# Designing a nanobody against a Hymenobacter DUF4296 protein

The target is a DUF4296 domain-containing protein from Hymenobacter.

Target sequence, possibly a single domain: MPPQKLLSKPDFARLLIELHLMESRVDAARLSRDSSVALFEQVKDSLLRSHQTTDSAFQQTYRYYSIHGKDLQEVYDVVIDSLNLRGVRLQGKSPKPAAPRSAPEHLL

Starting nanobody, numbered sequentially rather than by an antibody scheme: EVQLVESGGGLVKPGGSLRLSCAASGFTLSDRRLFWFRQAPGKEREFVSAILSPFYTEYADSVKGRFTISRDNAKNSLYLQMNSLRAEDTAVYYCVTRETKDGQTTYYWGQGTLVTVSS

Here is the predicted structure of the unmutated complex.
């Protein structure tokens, strides 16, 4: 019955996105190192519960996709793209990519 | 060569609906990052929606629940269904894709299609 413990790729990606986003917000709060660690651990526990999973299932899922390296890379590529889209939207002006050389003429 | 052509824009009243289409040529849409961005007059470009993989889509908070991104791989086309339109949705909408080749990432943009939401 091991497959019942693993998160699907969509569920794992969603959880990772939320974890990394919350880690970034904790870091931006300019707390002491000890306070940041304590706060993040509370947020992590809350996120795992809200996704109806456990730390054990999360760790097993991470290890499973790590053994099949293509799967973990595929998931993290999505996670990184989602975080970048959220960062650009939340920060407004950033990042400002160089104009693509082949961009259509109506690009900024 | 990579080309994206948007269509389906127009004038619509608040509360109305539009469906944008994006025909892709010079590449296959499958397994590509696919995006919709928009730009209102006098504003910076704004993320609207993305297909980041076959298993994950993303929406800007301002359009969640009203807009739906989809694709048809057989027609090599990307779509944006826009419902419950508001005046603030008025913008030029762009279809965008990303290519990573030899460690280089290039974004390709369509010409855009104008959506005007006005009474």
């Amino acid at each position: 019955m091991p497959p019942q413990k693993l998160l699907s790729k969509p569920d794992f990606a969603r959880l990772l996105i939320e974890l990394h986003l919350m880690e970034s917000r904790v870091d931006a709060a300019r707390l002491s190192r000890d306070s940041s660690v304590a706060l993040f651990e509370q947020v992590k526990d809350s996120l795992l519960r809200s996704h109806q999973t456990t730390d054990s299932a999360f760790q097993q899922t991470y290890r499973y996709y790590s053994i099949h390296g293509k799967d973990l890379q595929e998931v993290y590529d999505v996670v990184i793209d989602s975080l970048n889209l959220r960062g650009v939207r939340l920060q407004g002006k950033s990042p400002k990519p160089a104009a693509p050389r082949s961009a259509p003429e109506h690009l900024l | 060569e990579v080309q994206l052509v948007e269509s389906g824009g127009g004038l619509v009243k608040p509360g109305g609906s539009l469906r944008l289409s994006c025909a892709a040529s010079g590449f296959t849409l499958s397994d590509r990052r696919l995006f919709w961005f928009r730009q209102a007059p006098g504003k910076e470009r704004e993320f609207v929606s993305a297909i980041l993989s076959p298993f994950y889509t993303e929406y800007a908070d301002s359009v969640k629940g009203r807009f739906t991104i989809s694709r048809d791989n057989a027609k090599n086309s990307l779509y944006l269904q826009m419902n419950s339109l508001r005046a603030e949705d008025t913008a030029v909408y762009y279809c965008v894709t990303r290519e990573t080749k030899d460690g280089q990432t290039t974004y390709y943009w369509g010409q855009g299609t104008l959506v005007t939401v006005s009474s």

Every structure and binding outcome here is computed, not measured.

## The charged positions and the CDR2 loop

Round 1: What does R98Y, in the binder's CDR3, do to the starting design?

Prediction: The variant is less likely to bind, by the model, so the start remains the incumbent. Binder Arg98 forms a salt bridge with target Asp81. With tyrosine there, no reliable bound structure emerges, plausibly because a neutral ring cannot replace the charge pairing.

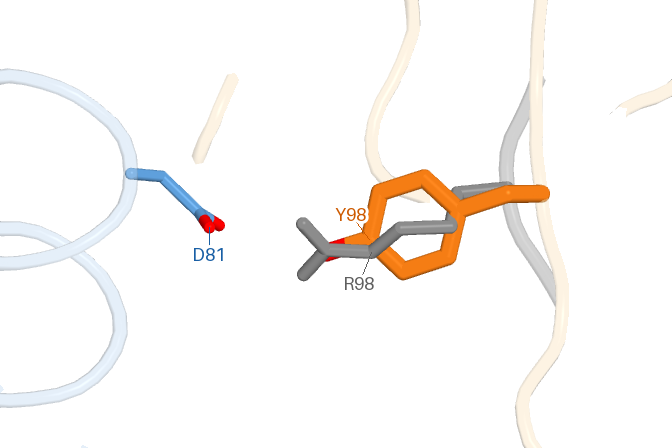
R98Y laid onto the earlier pose near target Asp81, with the old side chain gray, the new one orange and the target's residues blue. In every panel, a dashed line is a polar contact in that particular model; the text follows the consensus of the predictions, so the two can differ.

Round 2: How does R33F, in CDR1, fare?

Prediction: Binding becomes far less likely. The incumbent's Arg33 also forms a salt bridge with target Asp81, and the model cannot place the variant with confidence. Phenylalanine offers a carboxylate neither charge nor a hydrogen bond, which may explain the loss.

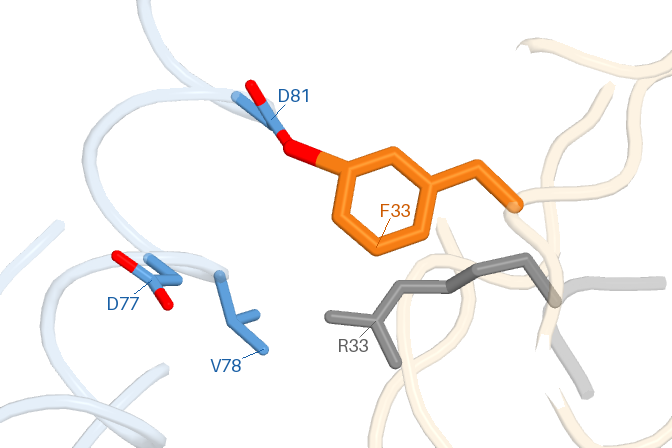
R33F beside target Asp77, Val78 and Asp81.

Round 3: What follows from E58S in CDR2?

Prediction: The model finds this design far less likely to bind. Binder Glu58 hydrogen-bonds to target Ser82 and forms a salt bridge with target Arg86. Serine is uncharged and probably too short to do the same work, though the variant gives no dependable pose to inspect.

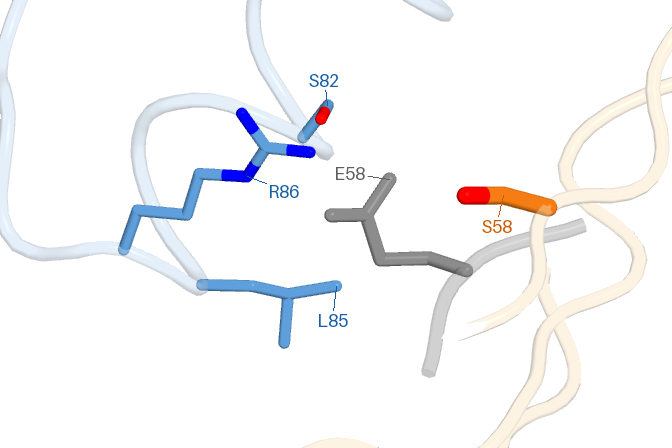
E58S near target Ser82, Leu85 and Arg86.

Round 4: What happens with R33N/F55N, spanning CDR1 and CDR2?

Prediction: Together they make binding far less likely, and the bound arrangement is uncertain. In the incumbent, Phe55 rests against target Lys9, Pro10, Glu74 and Val78. Small polar amides replace both that ring and the Arg33 charge facing target Asp81, so neither change can be blamed alone.

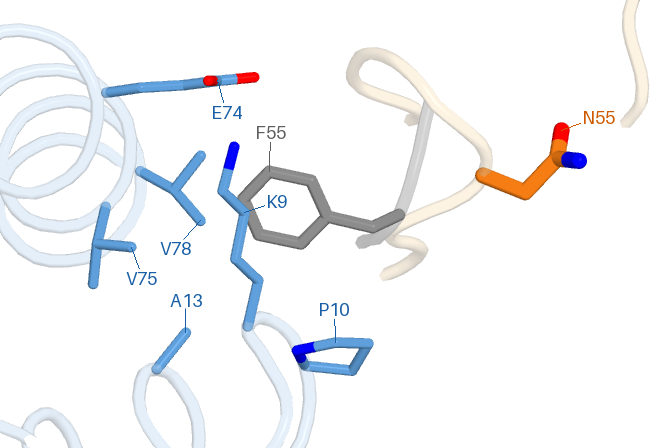
F55N laid onto the earlier pose among target Lys9, Pro10, Glu74 and Val78.

Round 5: Where does S53R/F55Y, within CDR2, leave the design?

Prediction: It is far less likely to bind than the incumbent. Binder Ser53 only grazes target Val78, which is also part of the patch under Phe55. A long, charged arginine or the tyrosine's added hydroxyl could be hard to accommodate there, but without a trustworthy structure the cause stays open.

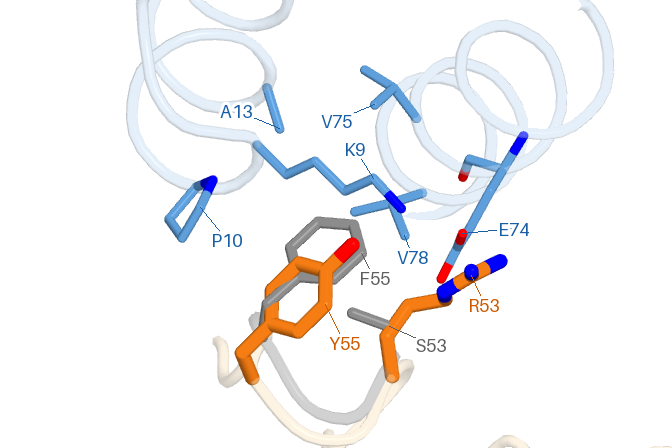
S53R/F55Y laid onto the earlier pose near target Lys9, Pro10, Glu74 and Val78.

Round 6: What is the effect of R98H in CDR3?

Prediction: The chance of binding falls, and the model settles on no convincing complex. Histidine is shorter than arginine and mostly uncharged at neutral pH, so it probably cannot maintain the salt bridge to target Asp81.

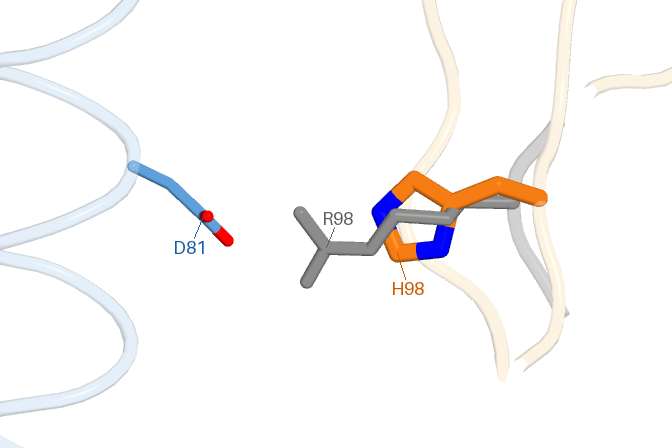
R98H laid onto the earlier pose beside target Asp81.

Round 7: How does R33H/F55Q compare with the incumbent?

Prediction: This pair is far less likely to bind, and the starting design stays. The binder gives up the arginine paired with target Asp81 and the ring lying on target Lys9, Pro10, Glu74 and Val78. Either loss could matter, and the new contacts cannot be reliably modelled.

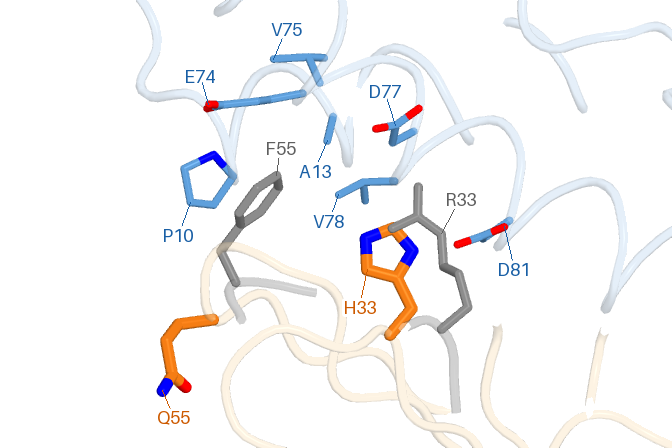
R33H/F55Q with target Pro10, Glu74, Val78 and Asp81.

Round 8: What does F55W do on its own?

Prediction: The design is far more likely to bind and becomes the incumbent. Binder Trp55 keeps the contacts with target Lys9, Pro10, Glu74 and Val78, reaches Ala13 and Val75 as well, and hydrogen-bonds to Glu74. The larger indole seems to suit this patch by covering more nonpolar surface while offering an NH donor. The pose also shifts, bringing binder Tyr107 against target Ala98 and binder Trp109 against target Pro100.

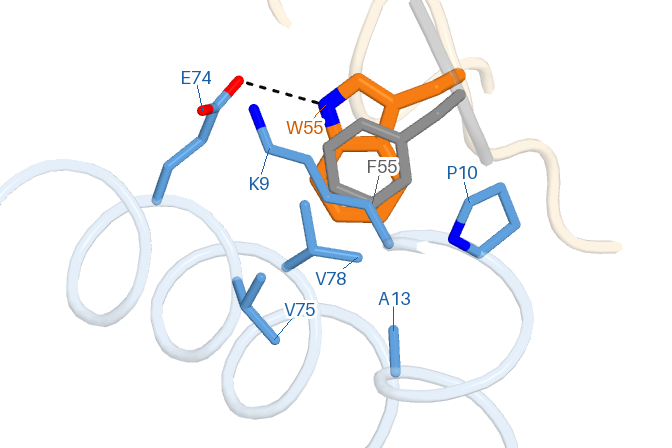
F55W among target Lys9, Pro10, Ala13, Glu74, Val75 and Val78.

## The salt bridges to target Arg86 and Asp81

Round 9: With Trp55 carried forward, what comes of E58L?

Prediction: By the model, binding is far less likely. Binder Leu58 lies against target Ser82 and Leu85 but loses glutamate's hydrogen bond to Ser82 and salt bridge to Arg86. As the binder moves, its Arg33 meets target Asp77, while its Leu52, Tyr107 and Trp109 part from target Leu85, Ala98 and Pro100, respectively. Taken with E58S, this suggests the position needs an acidic group.

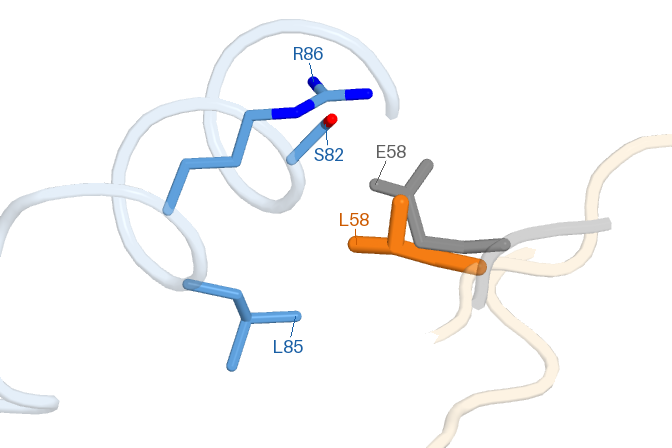
E58L beside target Ser82, Leu85 and Arg86.

Round 10: How does the model respond to R98K?

Prediction: The likelihood of binding is about the same, and the incumbent keeps Arg98. Lysine preserves the salt bridge with target Asp81. Since tyrosine and histidine both fare worse, a positive charge on a long side chain appears to matter more than arginine's particular shape.

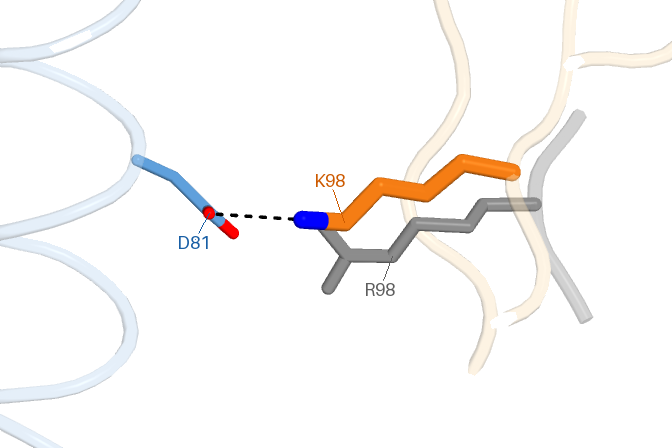
R98K next to target Asp81.

## The aromatic pair in CDR2

Round 11: What does Y56L mean for the design?

Prediction: It leaves the nanobody far less likely to bind. Binder Tyr56 spans target Ala13, Arg14, Ile17 and Val78, whereas leucine reaches only Arg14 and Val78. In the altered pose, binder Trp55 loses its packing and hydrogen bond with target Glu74, and binder Trp109 leaves target Pro100. A broad ring at position 56 may both cover the helical surface and help seat its neighbour.

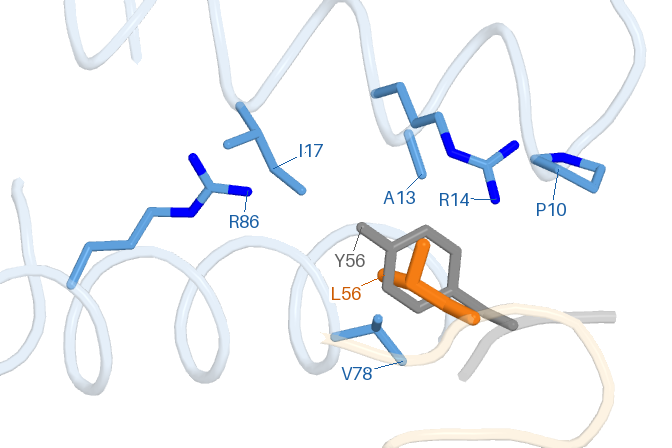
Y56L near target Ala13, Arg14, Ile17 and Val78.

Round 12: How does W55Y/Y107V, in CDR2 and CDR3, turn out?

Prediction: This variant is far less likely to bind than the incumbent. Binder Tyr55 retains only target Lys9 and Pro10 from tryptophan's patch, with no hydrogen bond to Glu74. Binder Tyr107 lies against target Pro97 and Ala98, but valine finds no lasting partner.

The binder repositions, so its Phe35 gains target Leu108 while its Tyr56 loses target Ala13 and its Trp109 loses target Pro100. The reduced coverage at position 55 is a plausible cause, though the two changes are not separated here.

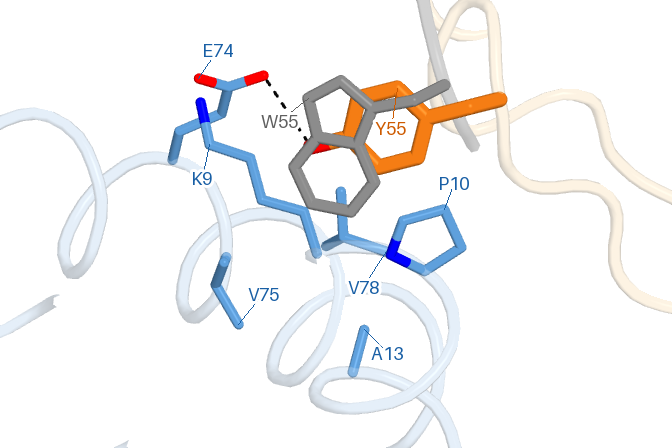
W55Y among target Lys9, Pro10, Ala13, Glu74, Val75 and Val78.

Round 13: What results from R33K/Y56W, in CDR1 and CDR2?

Prediction: Binding is more likely, and this design becomes the incumbent. Binder Lys33 keeps the salt bridge with target Asp81, packs against that residue and adds a hydrogen bond to the backbone of target Asp77. Binder Trp56 holds tyrosine's contacts with target Ala13, Arg14, Ile17 and Val78 and extends to Pro10.

Either the added hydrogen bond or the wider ring could contribute. The pose shifts and binder Tyr107 and Trp109 let go of target Ala98 and Pro100, which suggests those contacts are dispensable.

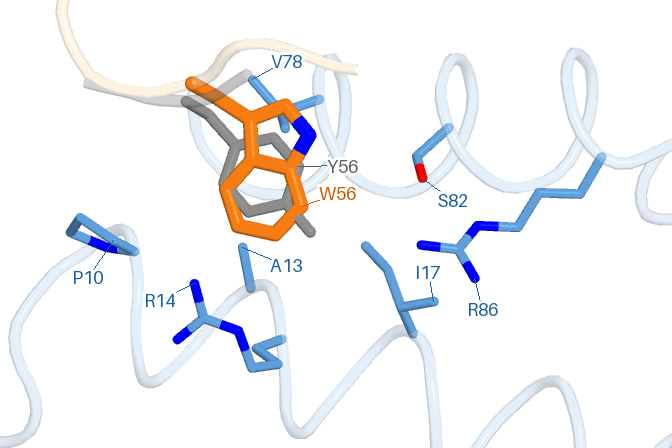
Y56W with target Pro10, Ala13, Arg14, Ile17 and Val78.

## CDR2 along the target's helices

Round 14: With Lys33, Trp55 and Trp56 in place, what does L52V/S53T do?

Prediction: The model rates it less likely to bind. Binder Leu52 lies along target Val78, Asp81, Ser82 and Leu85, while the shorter valine, in a shifted pose, meets only Val78 and Asp81. Binder Thr53 just brushes target Val78, as serine does. Lost reach at position 52 is a reasonable explanation, although a role for threonine cannot be excluded.

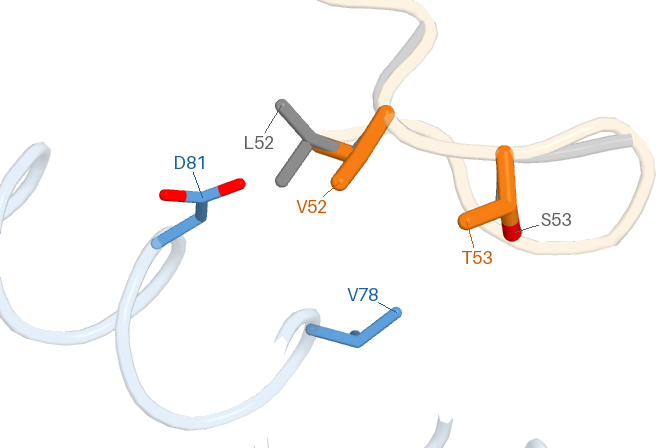
L52V/S53T near target Val78 and Asp81, with the old binder laid onto the new pose.

Round 15: And what about L52W?

Prediction: Binding becomes far less likely. Binder Trp52 touches target Asp81, Ser82 and Leu85 but loses Val78. The pose changes, and packing disappears between binder Phe35 and target Leu85 and between binder Glu58 and target Ser82. The indole seems too bulky here, displacing neighbours that leucine leaves in place.

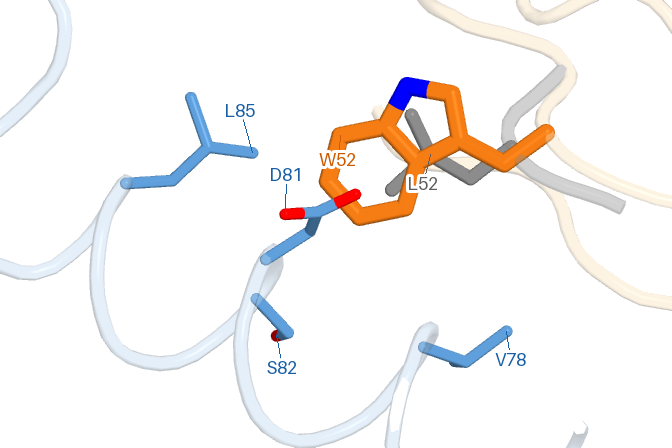
L52W beside target Val78, Asp81, Ser82 and Leu85, with the old binder laid onto the new pose.

Round 16: What is the outcome of W55K?

Prediction: The nanobody is far less likely to bind, so Trp55 stays. No credible pose is found for the variant. Lysine could in principle pair with target Glu74, but its slender chain probably cannot replace the indole's coverage of target Pro10, Ala13, Val75 and Val78, and target Lys9 may repel it.

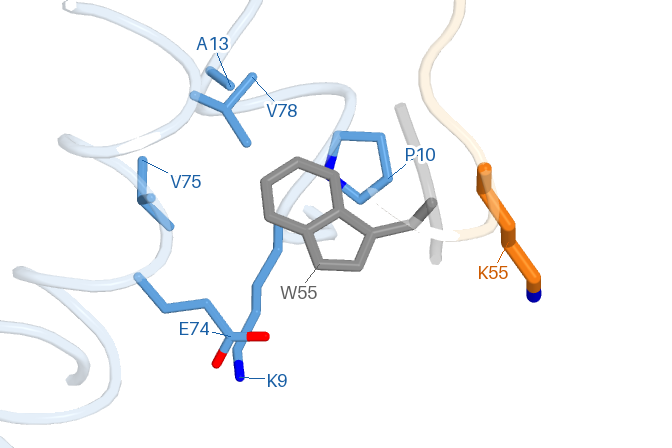
W55K among target Lys9, Pro10, Ala13, Glu74, Val75 and Val78.

## The interface as a whole

The best design is the incumbent from round 13, carrying R33K/F55W/Y56W. By the model it is far more likely to bind than the start, though confidence in its predicted interface is moderate.

Final sequence: EVQLVESGGGLVKPGGSLRLSCAASGFTLSDRKLFWFRQAPGKEREFVSAILSPWWTEYADSVKGRFTISRDNAKNSLYLQMNSLRAEDTAVYYCVTRETKDGQTTYYWGQGTLVTVSS

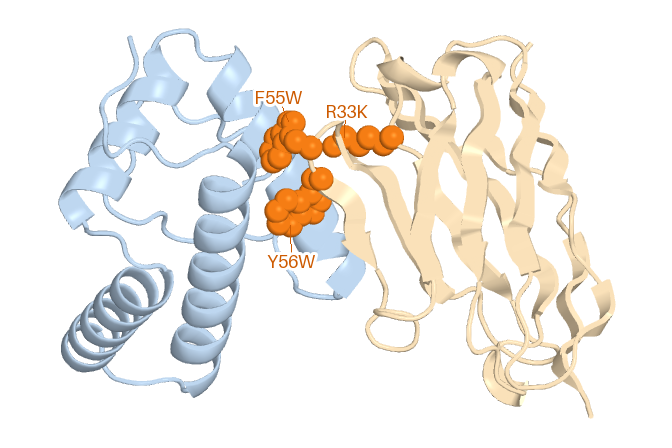
The final complex, with the target pale blue, the binder pale orange and the side chains changed by R33K/F55W/Y56W as orange spheres.

What does this target want from a binder?

The predictions favor broad aromatic side chains at binder positions 55 and 56, covering the helical surface around target Pro10, Ala13 and Val78. Trp55, with its hydrogen bond to target Glu74, has the clearest support, while Trp56 is favored only as tested, alongside Lys33. At position 52 they favor the medium-sized leucine, which joins binder Phe35 and Phe47, both never varied, against target Leu85.

They also favor matched charges: lysine or arginine at binder positions 33 and 98 facing target Asp81, and glutamate at 58 facing target Ser82 and Arg86. The changes they argue against are neutralizing those charges, replacing the rings at 55 and 56 with smaller or nonaromatic side chains, and crowding, or probably shortening, position 52.